The starting design is a 74-residue minibinder that lays a short strand alongside a strand of its target, a bacterial LysM domain-containing protein.

Target: MLFSPTVTDSDLTYEVKPGDALGAIASKHHVTLEVLKRANGLTGDLIRPRQKLKIPNGHFSLLVDKSQNQLLLTQDNQLFKSYPVATGTDGSTPVGTFKIVNKLTNPVWYRQGAVVPPDSPENILGTRWLGFDKKGYGIHGSVDPAGIGKQVTAGCVRLHNADVEELFAIVPVGTDVTVVD

Starting design: GSEGRSIEEMGEEDFPVSLDEVRRVVREAVRLGSDELLERDSFARRYFPDFSDAQIRAAKRLLRVFLERWLAAQ

Modelled complex:
């Protein structure tokens, strides 16, 4: 669809209807709110009926390269950006293709019956969580970035907080994550 | 072994969660007039559809804690 030879304005443009909210439009079209805002030069959430919104059709995907400890963000098979990451000790981050199924800002870690708040040094998740459909695994930020670039985690993919915050703003729920050796 | 378990390792009942979502679920149960809803797997599953059965049981315990905090703050 995105790279169809016959692309029309109706394929890439959405006309705002009465009662629409920008976040709901973004969710319906499988883009993040932030990507939709950037595509339209918006700084706030205000939209008006009959306003035309450009809907980005490019598909983001993620590749975690354990051999280089990098996460590659691609859009339509082109490298958009790469990030240094920590991955699991002894290659323990599972190889395969997964989907992001949930996203959390400043996650609480509920662990062994205790609530570990976001500002606790014991909460290693940092500022963002992007969970995989493989339970117990995901992409998250850092309390201590010292291990980024190494295979040192229990299996999750760890990024600098600024990097995971950028990733979080770009990729929607449903984004594919491929992990390779 | 001599090494402790990694803090990132998730037990069957462990999960990351949003405090705002936990508070929203508790407020919804209160709005519907029955804190007994927080005892139901199906109610918790509505808000945590991707959790395992073990995680749902743990989520219900977490929701109860937050209900008690909410009631105490009234």

The binder's F15 and V17 pair backbone to backbone with the target's Y110 and V108. Binder helix residues A58 and L62 also rest against Y110, while the loop before the strand reaches further across the target. Throughout, residues numbered above 100 are the target's, and the rest are the binder's. All structures and binding effects here are computed, not measured.

Problem: V17 pairs with and leans against V108. What happens to binding in the V17I variant?

Solution: It is predicted to stay put. Isoleucine makes the same contacts, so its extra carbon apparently adds little. The starting design remains the running best.

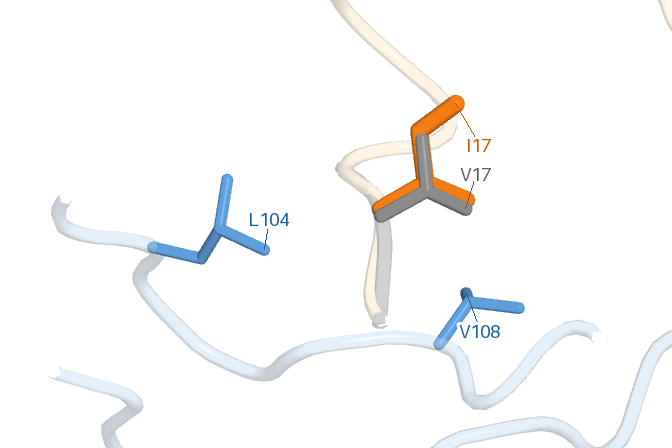
V17I beside target L104 and V108, with the old side chain gray, the new one orange and target residues blue. Throughout, dashed lines are the polar contacts of just the one model drawn; some don't hold up in repeat predictions, and the text doesn't count them.

Problem: E8 touches I124 and T153, hydrogen-bonds to H140 and the A154 backbone, and forms a salt bridge with R158. S52 grazes K135. Will E8M and S52K let the binder engage more strongly?

Solution: No, weaker binding is predicted, with no reliable pose. Methionine cannot replace glutamate's polar bonds, a plausible cost, though S52K may contribute.

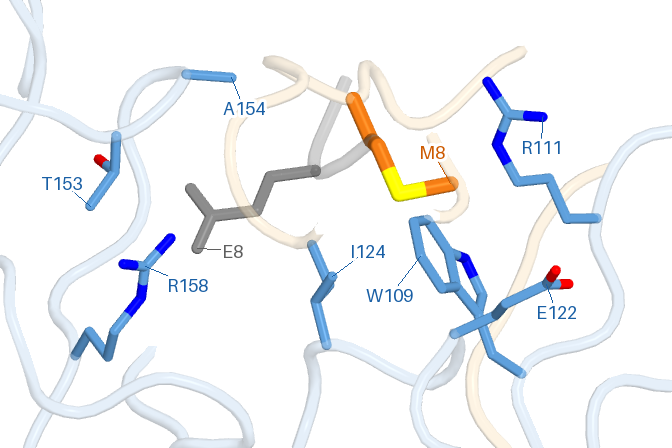
E8M with target residues including I124, T153, A154 and R158.

Problem: P16, in the binder's strand, sits against L104, L125 and W129. Does P16G favor or disfavor binding?

Solution: It strongly disfavors predicted binding, and the binder can no longer be placed with confidence. Glycine has no side chain to bury and may leave the strand too flexible.

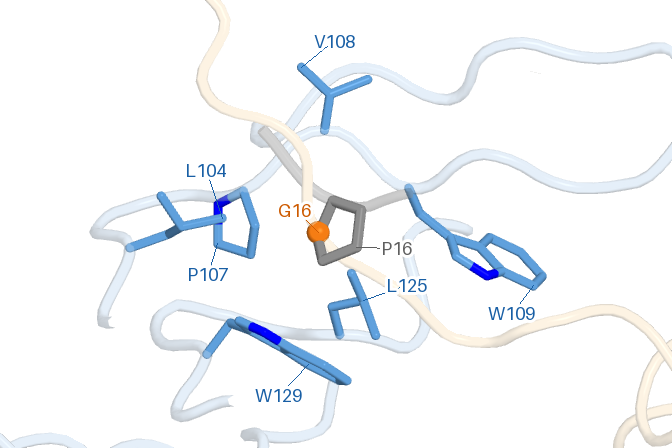
P16G with target residues including L104, L125 and W129.

Problem: If that same proline, against L104, L125 and W129, were changed by P16A, would the binder lose grip?

Solution: No, its predicted grip tightens greatly, and this becomes the running best. The pose shifts: A16 meets W109, D14 reaches Y110, and S18 and L19 hydrogen-bond to the T105 backbone. V17's packing against V108 and D50's bond to K135 are lost. Alanine probably frees the strand from proline's constraints without making it as floppy as glycine does.

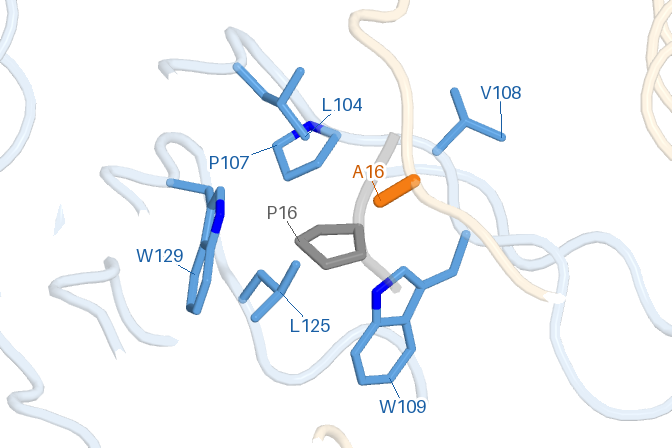
P16A with target residues including L104, W109, L125 and W129.

Problem: D14 touches Y110 and R111 and bonds to the Q112 backbone. L19 pairs with the T105 and N106 backbone and nestles against N106, V108 and P118. What happens to binding with D14E and L19I?

Solution: It is predicted to go down. Both new residues keep the old contacts, which leaves the drop unexplained.

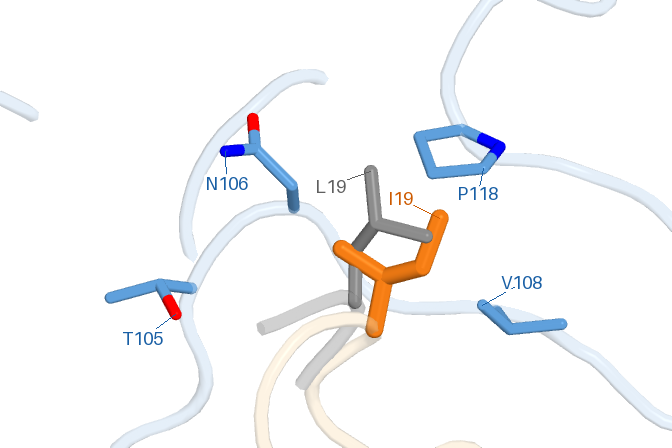
L19I beside target T105, N106, V108 and P118.

Problem: Loop residue E3 only brushes T153 and R158. Will E3D, together with D14E and L19I, let the binder engage more strongly?

Solution: No, it is expected to engage less strongly. D3 remains peripheral and E14 gains a salt bridge to R111, but I19 loses its T105 bond and N106 packing, and L62 leaves V108. Isoleucine, branched near the backbone, may fit poorly here, though it is never tested alone.

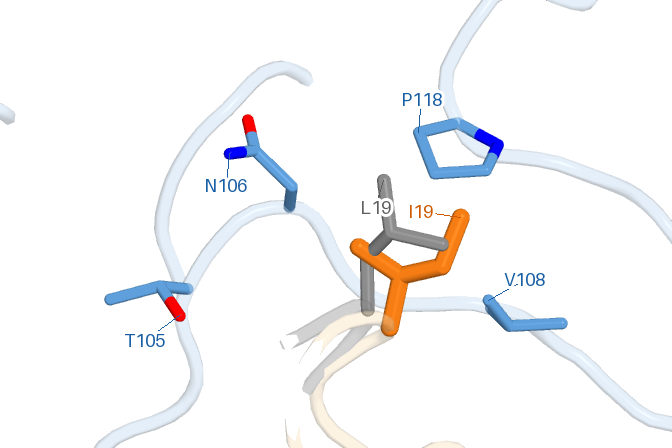
L19I among target T105, N106, V108 and P118.

Problem: Helix residue F66 rests on V108. Does F66L favor or disfavor binding?

Solution: It disfavors predicted binding. L66 makes no lasting contact and D14 leaves Y110, although I7 gains a backbone bond to G136. Leucine seems too short to replace the ring.

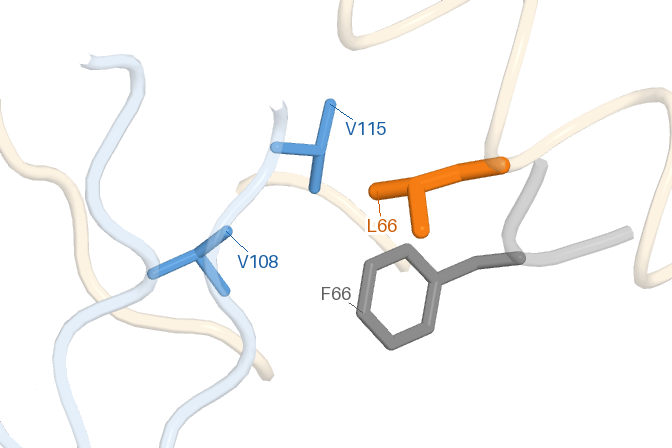
F66L near target V108 and V115.

Problem: Loop residue I7 touches W109, L125, W129 and G136, E12 has no steady partner, and L62 covers V108, Y110 and V115. Would an I7V, E12D and L62I variant lose grip?

Solution: No, its modelled grip tightens, and all three mutations join the running best. In a shifted pose, V7 meets R111, the D12 backbone bonds to K135, and I62 keeps leucine's partners. M10 also reaches W129, and F66 reaches P117. The new seating may explain the gain, but no single mutation can take credit.

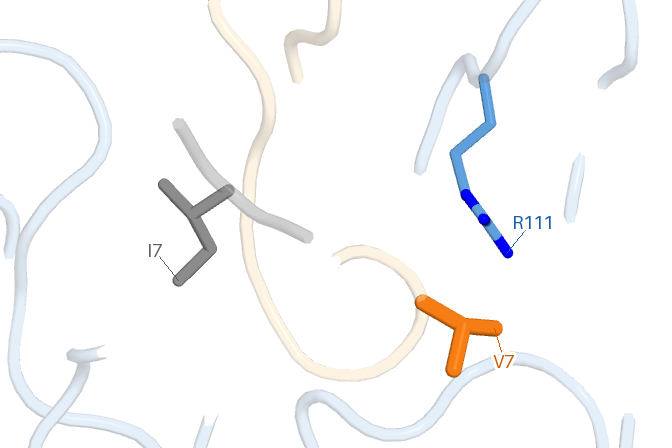
I7V near target R111, with the earlier binder superimposed on the variant's pose.

Problem: S18 bonds to the T105 backbone, A58 touches Y110, and F66 lies against V108 and P117. What happens to binding with S18K, A58L and F66D?

Solution: It is predicted to fall sharply, and no dependable pose emerges. Losing serine's hydroxyl, crowding Y110 or placing a charge on a nonpolar patch could each be responsible.

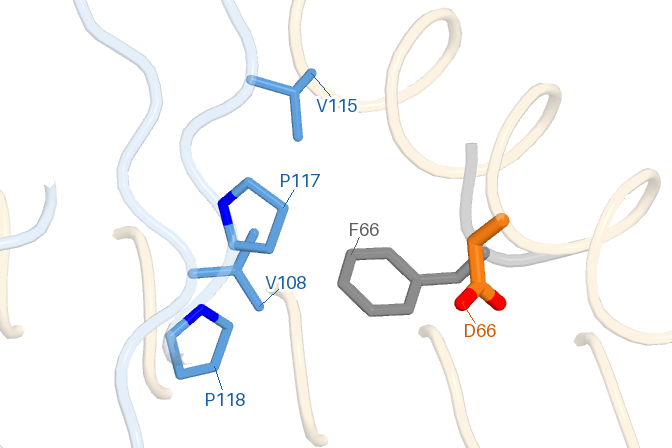
F66D superimposed on the earlier pose, near target V108, V115, P117 and P118.

Problem: Loop residue E9 touches A154 and C156, bonding to the latter's backbone. F15 lies against Y110, and F66 against V108 and P117. Will E9S, F15W and F66V strengthen engagement?

Solution: No, far weaker binding is predicted. S9 bonds to the G136 backbone instead, W15 keeps only its backbone pairing, and V66 has no stable contact. Losing the packing of both phenylalanines is a likely cause.

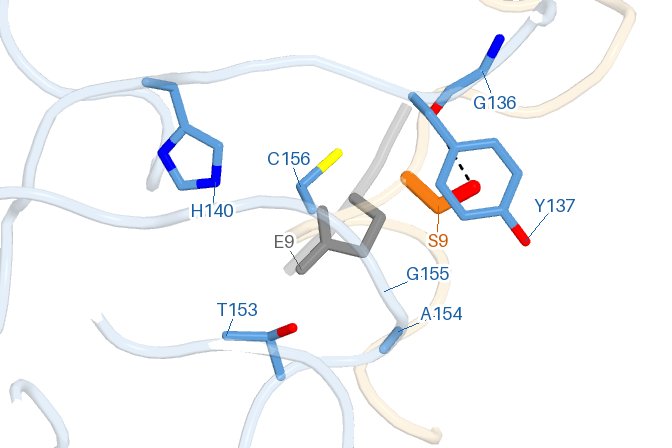
E9S with target residues including G136, A154 and C156.

Problem: Loop residue R5 has no steady partner, E9 holds A154 and C156, and S18 bonds to T105. Do R5K, E9Q and S18G favor or disfavor binding?

Solution: They disfavor computed binding. K5 stays free, Q9 keeps only A154, and G18 merely skims the target. The two missing hydrogen bonds may account for the decline.

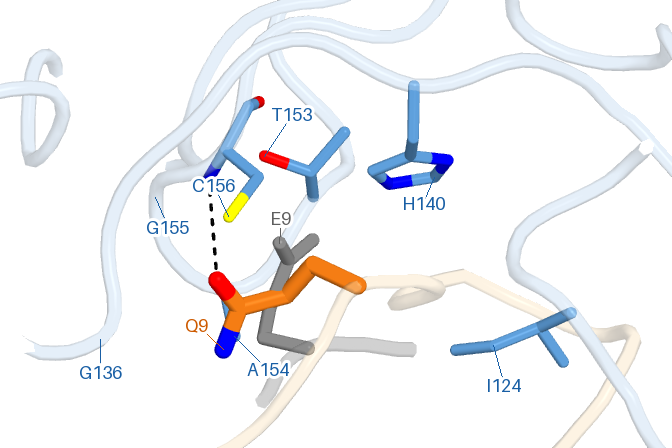
E9Q with target residues including T153, A154 and C156.

Problem: Loop residue M10 rests on W109 and W129, F15 on Y110, and helix residue V65 on V115. Would an M10N, F15L and V65K variant lose grip?

Solution: Yes, its grip is expected to loosen. K65 still touches V115, but N10 only grazes Y110, L15 retains just its backbone bond, and D12 releases K135. Reduced packing against the target's aromatic rings probably matters.

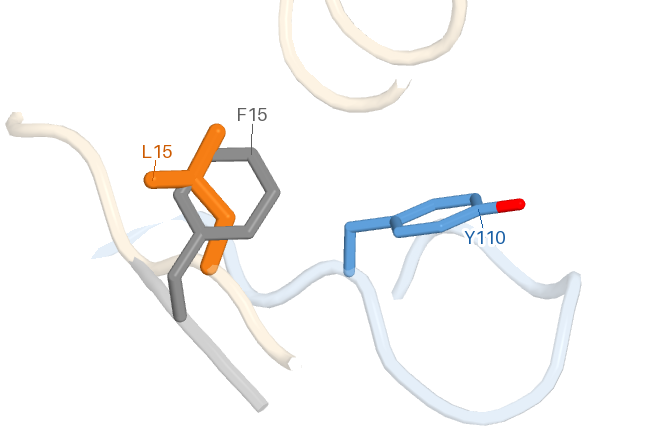
F15L beside target Y110.

Problem: I62 covers V108, Y110 and V115. What happens to binding in the I62E variant?

Solution: Predicted binding drops steeply, leaving no trustworthy pose. Burying a carboxylate against this largely nonpolar patch would probably strip away its water with little in return.

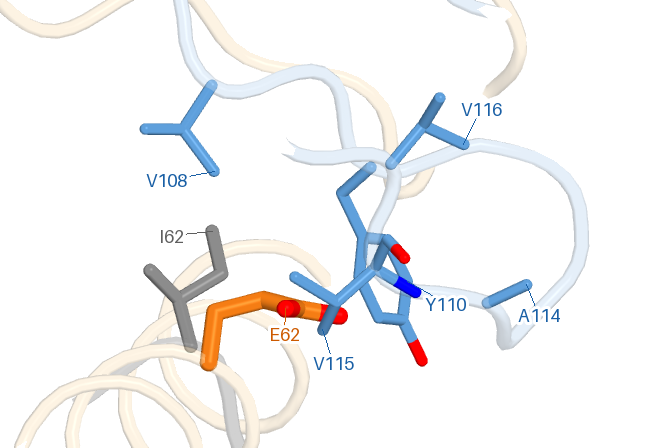
I62E superimposed on the earlier pose, with target residues including V108, Y110 and V115.

Problem: Helix residue A59 has no lasting target contact. Will A59I let the binder engage more strongly?

Solution: No, predicted binding is about the same. Isoleucine finds no partner either, and alanine stays.

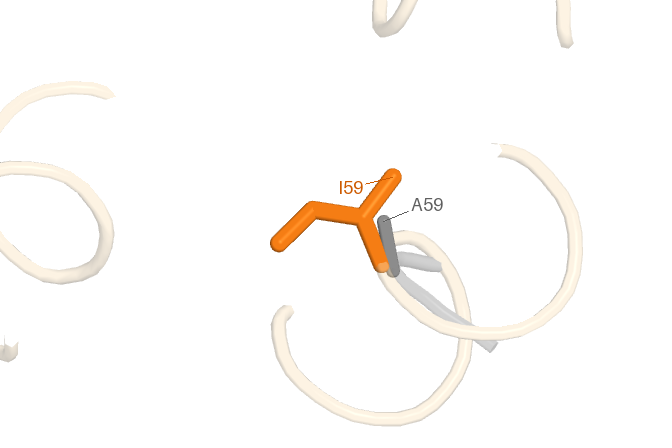
A59I, with no target residue close enough to draw.

Problem: Just before the strand, E13 has no steady partner, while D14 bonds to W109 and touches W109 and R111. Do E13L and D14E favor or disfavor binding?

Solution: They favor predicted binding, and both enter the running best. L13 settles against Y110 and E14 keeps aspartate's contacts, although M10 leaves W129 and D12 leaves K135. Leucine's added nonpolar contact is a plausible reason, but E13L is not tested alone.

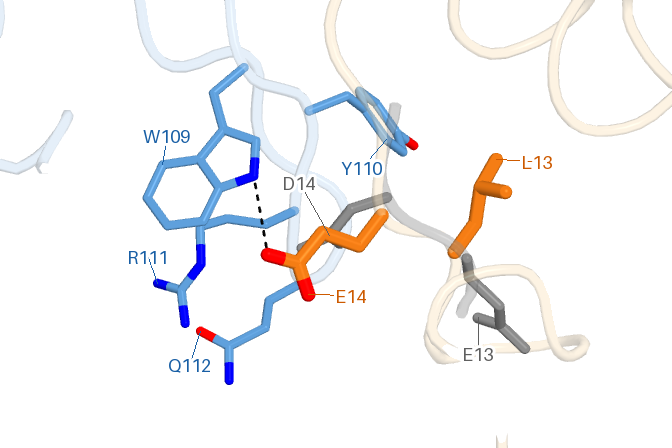
E13L and D14E beside target W109, Y110, R111 and Q112.

Problem: A59 still lacks a target partner in this running best. Would A59I now cost it grip?

Solution: No, its modelled grip stays about the same. I59 again makes no steady contact, and the mutation is not kept.

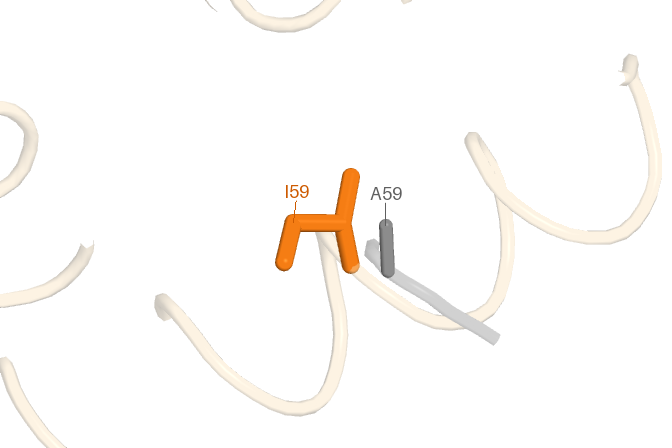
A59I, without any target residue near enough to show.

Problem: L13 touches Y110, helix residue R23 has no steady partner, and I62 covers V108, Y110 and V115. What happens to binding with L13E, R23E and I62M?

Solution: It is predicted to go far down. The pose shifts, E13 only brushes Y110, M62 keeps just V108 and V115, and E23 stays free. E14 trades W109 for Y110 and the Q112 backbone. Thinner nonpolar cover over Y110 may be the main cost.

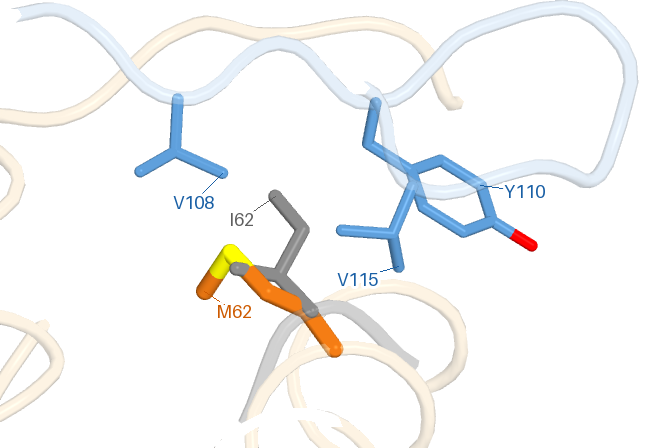
I62M beside target V108, Y110 and V115.

Problem: E14 holds W109 and R111, A16 touches W109, and helix residue D20 grazes T105. Will E14R, A16F and D20G let the binder engage more strongly?

Solution: No, much weaker binding is predicted. In a shifted pose, F16 reaches L104, W109, L125 and W129, but R14 keeps only R111, G20 has no stable contact, and R61 loses its hydrogen bond to Y110. The bulky ring may displace the strand, and R14 may be repelled by R111.

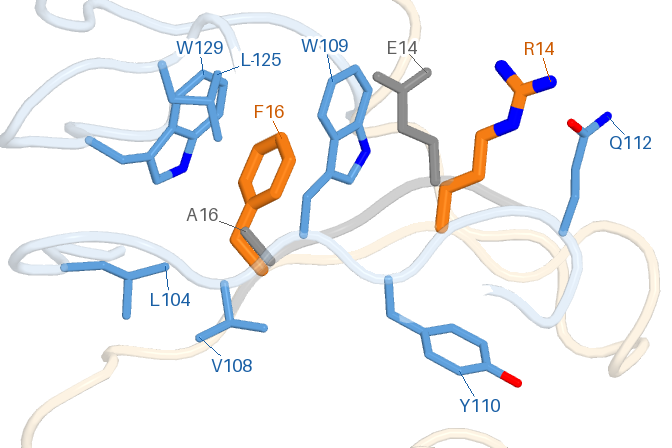
A16F and E14R with target residues including L104, W109, Y110, L125 and W129.

The best design overall carries I7V, E12D, E13L, D14E, P16A and L62I. It has a confidently modelled interface and is predicted to bind far better than the start.

Final design: GSEGRSVEEMGDLEFAVSLDEVRRVVREAVRLGSDELLERDSFARRYFPDFSDAQIRAAKRILRVFLERWLAAQ

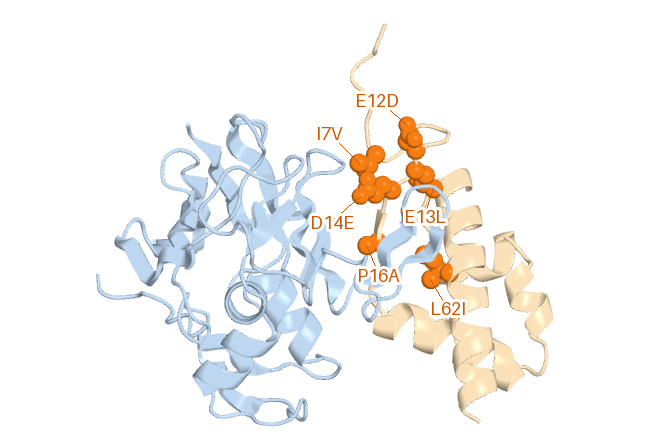
The final complex, with the target pale blue, the binder pale orange and side chains that differ from the start as orange spheres.

For this target, the predictions favor backbone pairing from binder positions 15, 17 and 19 to Y110, V108, N106 and T105. Position 16 does best with alanine, far ahead of proline or glycine. Variants with several mutations also suggest keeping serine at 18, leucine at 19 and an acidic residue at 14 to bond with W109.

Around that strand, the predictions favor nonpolar cover for V108, Y110, V115 and P117: leucine at 13, phenylalanine at 15 and 66, and isoleucine or leucine at 62. R61 adds a hydrogen bond to Y110, and R69 a salt bridge to D119. The changes to avoid are a negative charge at 62, a smaller side chain at 66 and, less certainly, a bulky one at 16. Enlarging position 17 or 59 to isoleucine brings no predicted gain.